# Fitting a minibinder to a transposase surface

Aromatic rings and leucines share this site with lysines, asparagines and an aspartate. The oily groups tend to avoid water, while the polar ones need either water or a partner, and a binder has to accommodate both. The target is an IS116/IS110/IS902 family transposase from Clostridium perfringens, possibly just one domain of it, and the binder is a helical protein of 89 residues.

Target sequence: MNLYIGIDIGKEFNYASFLNEKGVEIDKRFKFKNNYLGFLKFKDNIDKLTYDYNLKSYDVLIGFESTGHYWINIDWFITEKVKYKNSYG

Starting binder: MNEFEKMKQELKDILKESGVESDKLARDLVELGAALADDMEAKKEAAKKSKDKKEKAKLRRKLRMQGRMFKQMRKDLKEYIAEVKAAAQ

This is the structural model for those sequences.
């Protein structure tokens, strides 16, 4: 199974949807603050889902829609801290 | 101590003096800020070495953006610590 995470980026809050490859929602939409505390809570939610579904980092794809510059902080966080690697070594 | 080591130490001191230094999310925020400070140091060094004016300017813009990101992380840490302490009352 692949997990597709779509994030609707807002000024104060973000909303993440969790879909499989068929576009079926596999968990409830997750609201989190557009700050680093919210990003860490979002990561915890992803980590729980990947554990529950026995997913690897390459099974998870994260995309977001950006309006203006509110995405800059979360983009850095995803790229640098949530680093999904294909490290099955 | 260089400016980036001072940045990391500031976050550590905020947490140490808070009375909630064992809080996992607070420690995660300090770790995240340390990672950002390290990335900023790497970008500052790359900008110094670059012979391409366009690349140098791009790195410096990213570095300024990361400075604002660090200030936000510090604010988020302080706000979270205040929330944890208030909840303990």
């Amino acid at each position: 199974m692949n997990l597709y995470i779509g994030i609707d980026i807002g000024k104060e809050f973000n909303y993440a949807s969790f879909l499989n490859e068929k576009g079926v929602e596999i968990d409830k939409r997750f609201k989190f603050k557009n700050n680093y505390l919210g990003f860490l809570k979002f990561k915890d939610n992803i980590d729980k889902l990947t554990y529950d579904y026995n997913l690897k980092s390459y099974d998870v794809l994260i995309g977001f829609e950006s309006t203006g510059h509110y995405w800059i902080n979360i983009d850095w966080f995803i790229t640098e801290k949530v680093k999904y690697k294909n490290s099955y070594g | 101590m260089n400016e980036f080591e001072k940045m990391k130490q500031e976050l550590k001191d905020i947490l140490k003096e808070s009375g909630v230094e064992s809080d996992k999310l607070a420690r995660d925020l300090v770790e995240l800020g340390a990672a950002l400070a390290d990335d900023m140091e790497a970008k500052k060094e790359a900008a110094k070495k670059s012979k391409d004016k366009k690349e140098k300017a791009k790195l410096r813009r990213k570095l300024r953006m990361q400075g604002r990101m660090f200030k936000q992380m510090r604010k988020d840490l302080k706000e979270y610590i205040a929330e944890v302490k208030a909840a303990a009352q």

Every structure and effect described here is computed from models of the interface, and none is measured.

## 1. Y80R

Tyr80, on the binder's third helix, rests against the target's Leu37. Would one anticipate weaker binding with Y80R than with the starting design? No, better binding is predicted, and the substitution stays.

Arg80 still touches Leu37, though it sits near the like charge of the target's Lys41. Elsewhere, binder Leu25 reaches Lys41 and binder Lys24 forms a salt bridge with target Asp44, which binder Asp28 also approaches. The gain may come from these second-helix contacts outweighing the repulsions.

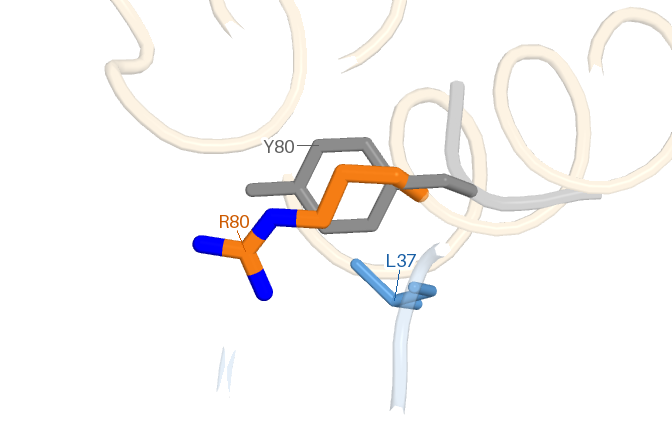
Y80R beside the target's Leu37, with the old side chain in gray, the new one in orange and target residues in blue. These views use one predicted model apiece and draw its polar contacts as dashes; the text goes by what most predictions agree on, which may be fewer bonds.

## 2. A26L

The binder's Ala26, on the second helix, has no lasting contact with the target. Is any binding penalty predicted from A26L? Yes, a penalty, so alanine remains.

Leu26 does not reach the target either, and the contacts leave this result unexplained.

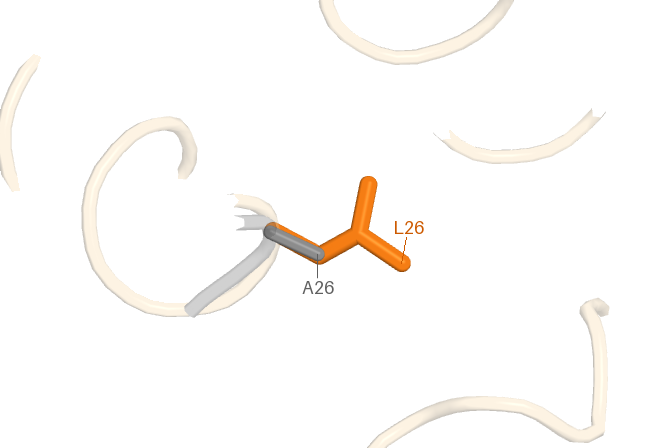
A26L, with no target residue close enough to draw.

## 3. K53P

Lys53 sits on the binder's third helix, clear of the target. Is the modelled binder worse after K53P than the best design so far? No, it binds about the same, and the change is not kept.

Pro53 is also out of contact, while binder Asp76 picks up packing against target Tyr36. Proline often disrupts helices, but this spot apparently tolerates it.

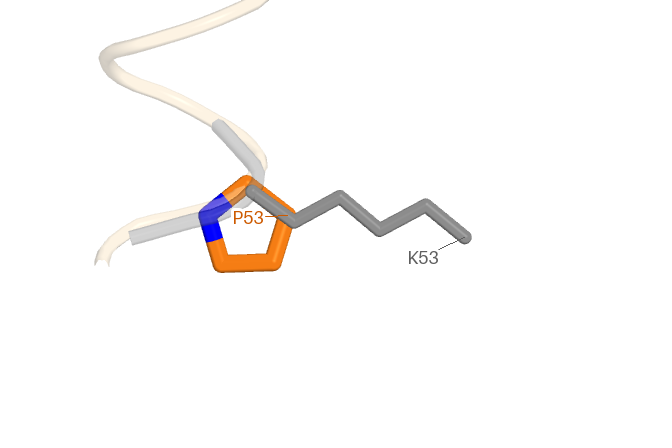
K53P, with no target residue in range.

## 4. E31D

Glu31, on the binder's second helix, only grazes the target's Lys81. Should we expect E31D to bind less well than the best design so far? No, comparable binding is expected, and glutamate stays.

The shorter aspartate keeps the charge but loses that faint contact, which probably contributed little.

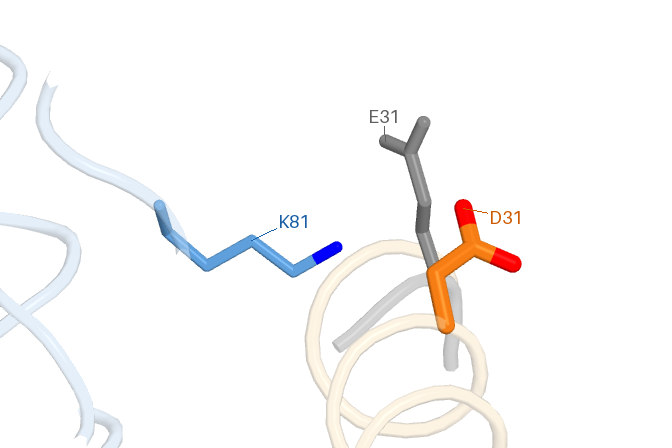
E31D near the target's Lys81.

## 5. E3K and L36V

The binder's Glu3, on the first helix, is away from the interface, while Leu36, on the second, lies against target Trp76. Do E3K and L36V carry a predicted binding penalty? None; together they are a bonus, and both go forward.

Lys3 makes no contact, and Val36 still meets Trp76. On the third helix, Asp76 packs against target Tyr36, Glu79 hydrogen-bonds to Asn35, and Glu83 pairs with Lys41. A smaller hydrophobic side chain might let the helices settle differently, but neither substitution can be credited alone.

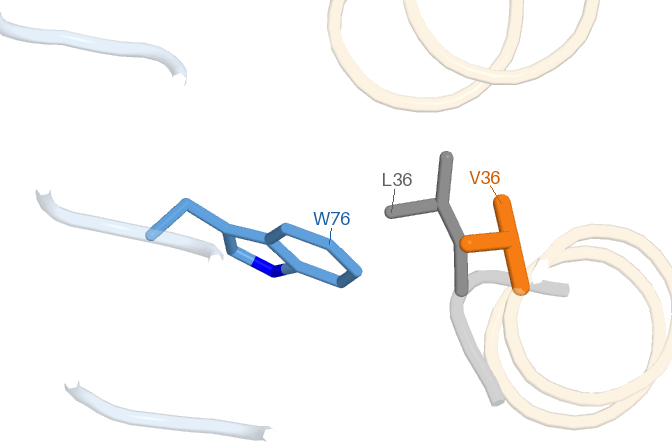
L36V against the target's Trp76.

## 6. A26L on the current design

Ala26 still has no steady target contact, but the binder now carries Lys3 and Val36. Does A26L leave it a worse binder in the model than the best design so far? No, it binds better, and leucine is adopted.

Leu26 stays off the target, yet the binder shifts. Its Leu32 gains the target's Leu40, Ala35 gains Lys81, and Val36 gains Tyr36. The Lys24 salt bridge goes, as do the contacts of binder Met69 with Trp76 and binder Gln72 with Tyr36. Since the same substitution hurt in step 2, its effect seems indirect and dependent on the surrounding sequence.

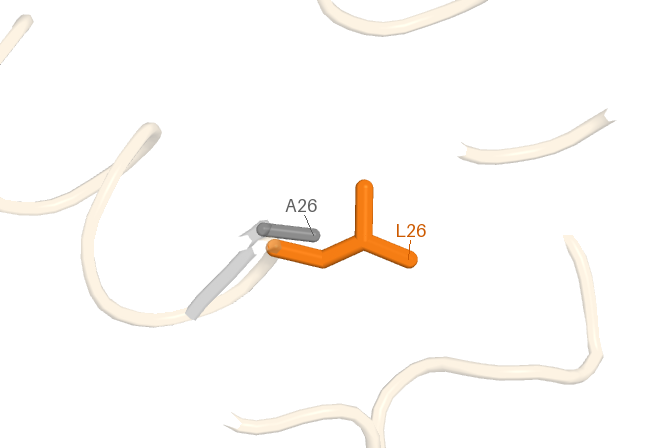
A26L in the current design, with no target residue near enough to show.

## 7. L29P

Leu29, on the binder's second helix, nestles among the target's Tyr36, Leu37 and Leu40. Would one anticipate weaker binding from L29P? Yes, far weaker binding is anticipated, and leucine is retained.

The variant has no reliably predicted placement on the target. Proline removes much of the hydrophobic side chain and cannot donate a backbone hydrogen bond, so it probably damages both packing and helix.

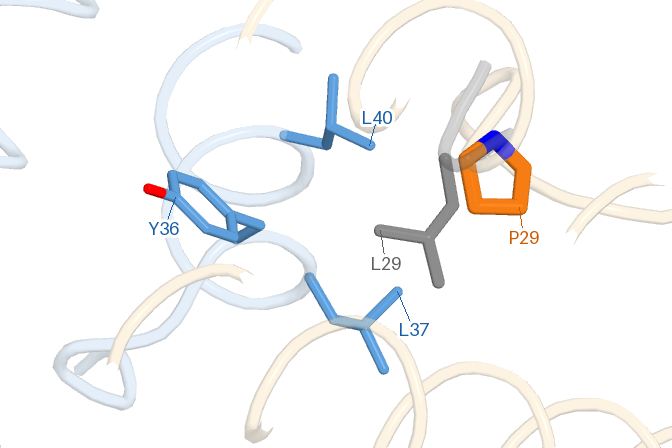
L29P laid onto the earlier design's pose, with the target's Tyr36, Leu37 and Leu40.

## 8. A34V

Ala34, also on the binder's second helix, makes no persistent target contact. Any computed binding penalty from A34V? None, and no bonus either, so the design is unchanged.

Val34 also misses the target, suggesting that its extra bulk falls outside the interface.

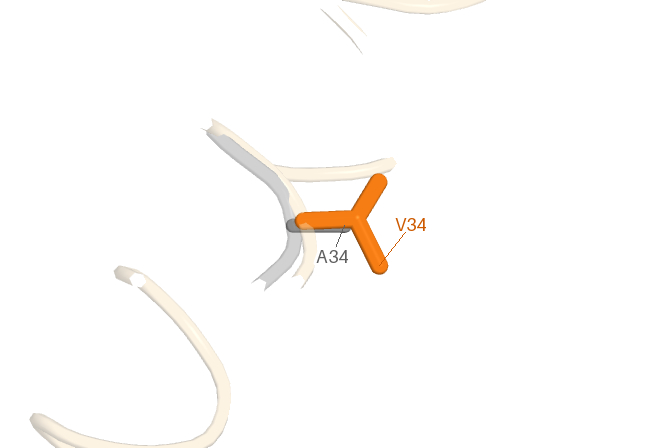
A34V, with no target residue close enough to appear.

## 9. K43A and F70L

The binder's Lys43, on the second helix, brushes target Trp76, and Phe70, on the third, brushes target Tyr36. Is binding predicted to be worse after K43A and F70L? Yes, far worse, and both are dropped.

Neither new residue holds a target contact, and the binder moves. Its Met69 and Met73 gain Trp76 and Gln72 regains Tyr36, but Leu29 loses Tyr36, Leu32 loses Leu40, and Ala35 loses Lys81. Losing second-helix packing is a plausible cause, though the blame cannot be assigned to either substitution.

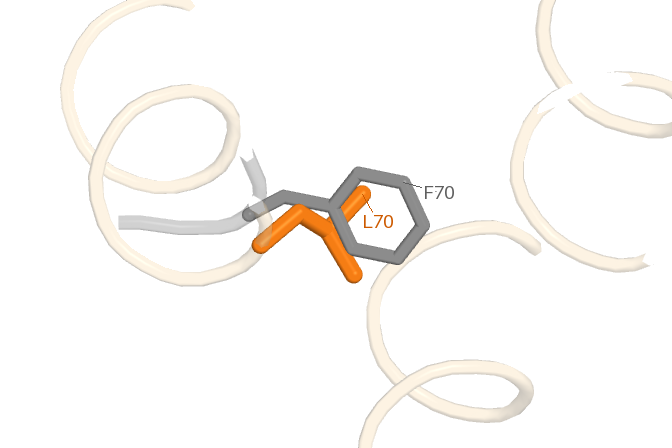
F70L, with the old binder laid onto the new pose and no target residue close enough to draw.

## 10. R61F

Arg61, on the binder's third helix, leans on the target's His69. Would R61F be expected to bind less well than the best design so far? No, similar binding is expected, and arginine stays.

Phe61 touches both His69 and Ile72. Binder Asp76 also hydrogen-bonds to target Asn35, and binder Glu79 forms a salt bridge with Lys33. Additional contacts need not improve a design, perhaps because these lie at the rim of the site.

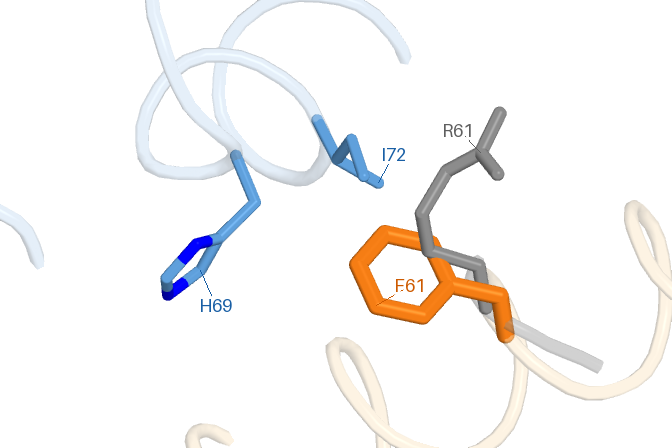
R61F beside the target's His69 and Ile72.

## 11. V36R

The binder's Val36 sits against the target's Tyr36 and Trp76. Does the model attach a binding penalty to V36R? Yes, a large one, and valine remains.

No trustworthy bound arrangement emerges. Leucine and valine both fit here, so a long, charged side chain is probably hard to house against these rings.

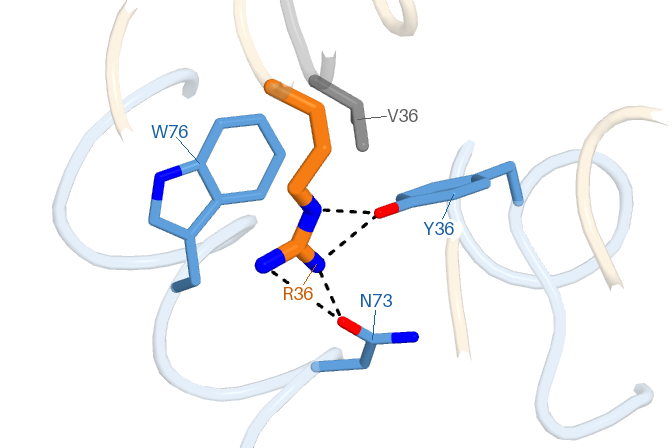
V36R with the target's Tyr36, Asn73 and Trp76.

## 12. L25Y and D28N

On the binder's second helix, Leu25 contacts the target's Leu37, Leu40 and Lys41, and Asp28 contacts Leu40. Do L25Y and D28N make a worse predicted binder than the best design so far? Yes, a much worse one, and neither is kept.

The model cannot place this variant with confidence. Tyrosine may crowd the leucine patch, or the loss of aspartate's charge may matter; the pair does not separate these possibilities.

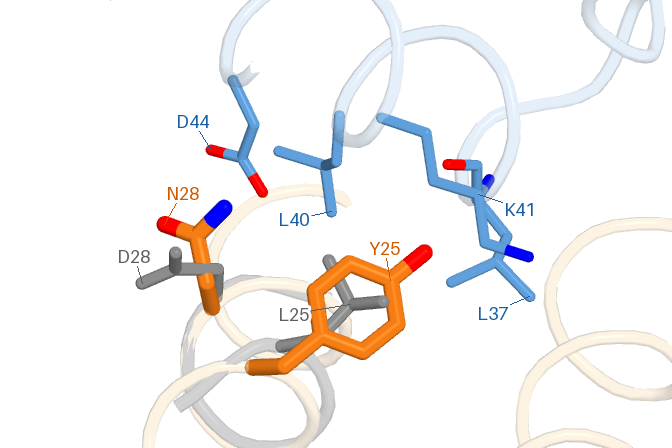
L25Y and D28N laid onto the earlier design's pose, with the target's Leu37, Leu40, Lys41 and Asp44.

## 13. A35I

The binder's Ala35, on the second helix, tucks against the target's Lys81. Should one anticipate weaker binding with A35I? Yes, much weaker binding is anticipated, so alanine stays.

Ile35 meets Trp76 instead, and binder Arg61 loses target His69. The branched side chain may not fit where a methyl group did.

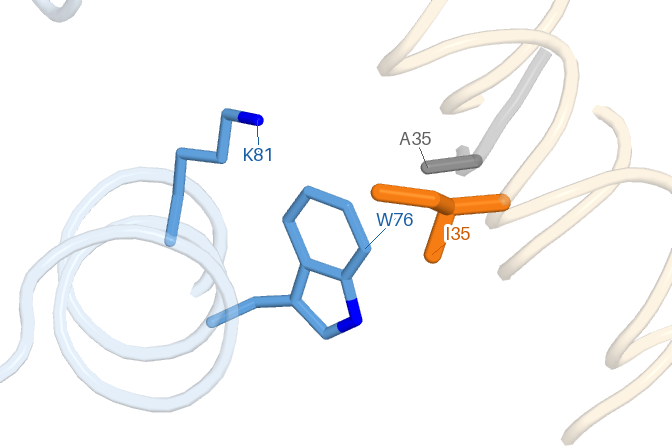
A35I near the target's Trp76 and Lys81.

## 14. M69E

Met69, on the binder's third helix, spans the target's Asn34, Asn35, Tyr36, Phe39 and Asn73. Any predicted penalty from M69E? Yes, binding is worse, and methionine is retained.

Of those partners, Glu69 keeps only Asn35 and Tyr36. Binder Leu25 also loses Lys41, although Ala35 gains Trp76 and Asp76 gains Leu37. Flexible, uncharged methionine probably fills this partly aromatic recess better than a carboxylate that needs water.

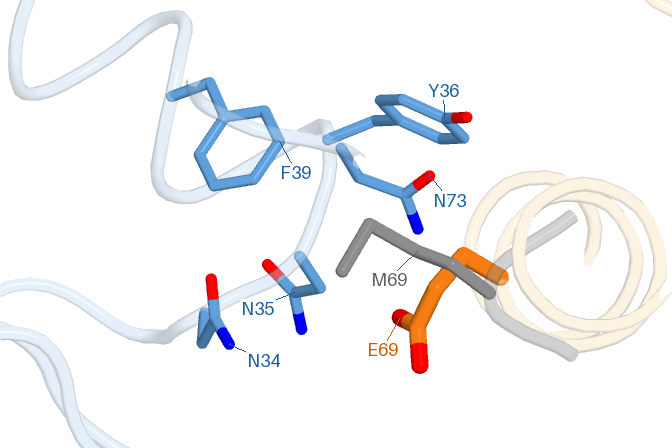
M69E among the target's Asn34, Asn35, Tyr36, Phe39 and Asn73.

## 15. A35E

Back at binder position 35, alanine lies against the target's Lys81. Is the modelled binder worse after A35E? Yes, it binds far worse, and the substitution is discarded.

Glu35 does form a salt bridge with Lys81, and the contacts lost in step 6 return. However, binder Leu29 loses target Leu37, Leu32 loses Leu40, and Val36 loses Tyr36. The ion pairs apparently cannot repay that lost packing.

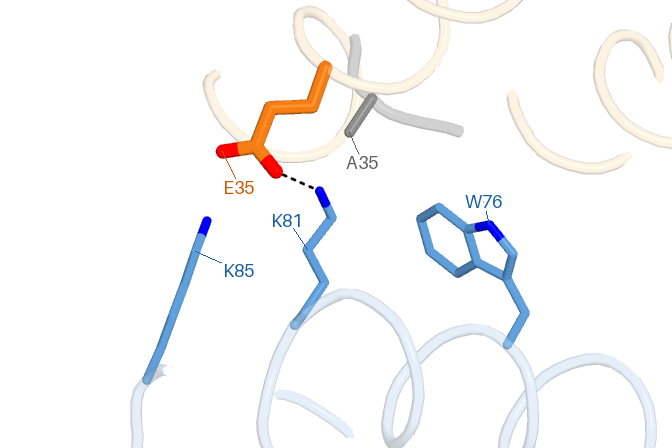
A35E with the target's Trp76, Lys81 and Lys85.

## 16. A35S

A35S adds just a hydroxyl to the binder's Ala35, next to target Lys81. Would one expect weaker binding than with the best design so far? Yes, far weaker binding is expected, and alanine is kept.

Ser35 hydrogen-bonds to Lys81 and the binder shifts, forming salt bridges from its Asp39 to Lys81 and Lys24 to Asp44. The hydrophobic contacts lost with glutamate disappear here too. Taken with isoleucine, this suggests the position needs to be both small and nonpolar.

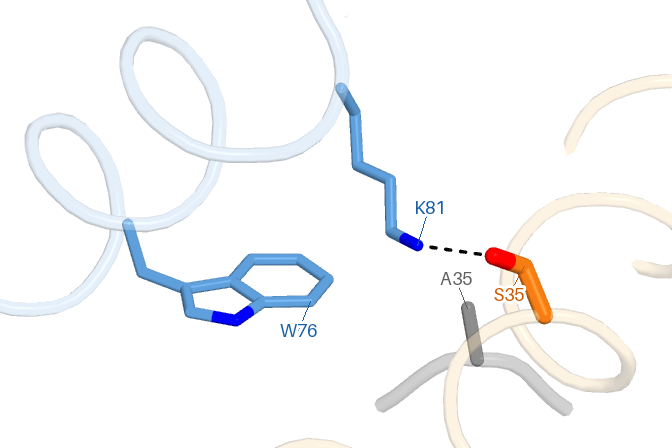
A35S near the target's Trp76 and Lys81.

## What this target wants

The best design overall comes from step 6 and carries E3K, A26L, L36V and Y80R. It has a confidently modelled interface and is predicted to bind far better than the start.

Final binder: MNKFEKMKQELKDILKESGVESDKLLRDLVELGAAVADDMEAKKEAAKKSKDKKEKAKLRRKLRMQGRMFKQMRKDLKERIAEVKAAAQ

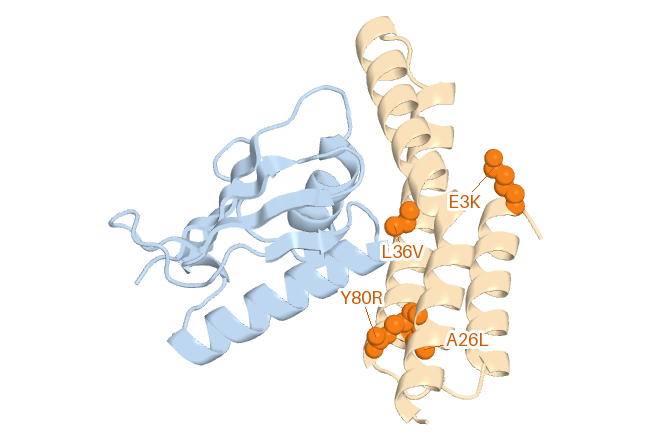
The final complex, with the target in pale blue, the binder in pale orange and side chains that differ from the start as orange spheres.

The predictions favor a hydrophobic stripe along the binder's second helix. Leu25, Leu29 and Leu32 cover the target's patch around Leu37 and Leu40, with Leu32 also reaching Trp76 and Phe77. Position 36 suits an aliphatic side chain against the target's Tyr36 and Trp76, and position 35 favors alanine beside Lys81. Binder Asp39 adds a hydrogen bond to Trp76.

On the third helix, the models favor methionine over glutamate at 69, flanked by Met65 against the target's His69 and Ile72, and Met73 against Tyr36. Position 61 accepts arginine or phenylalanine. Leu26 helps only in the later background, and like Lys3 and Arg80 it has no steady target contact in the final model.

The predictions argue against proline at 29, arginine at 36, bulk or polarity at 35, and the paired changes at 25 and 28 or at 43 and 70. Above all, they favor preserving the second helix's hydrophobic packing, even when giving it up would bring a new salt bridge or hydrogen bond.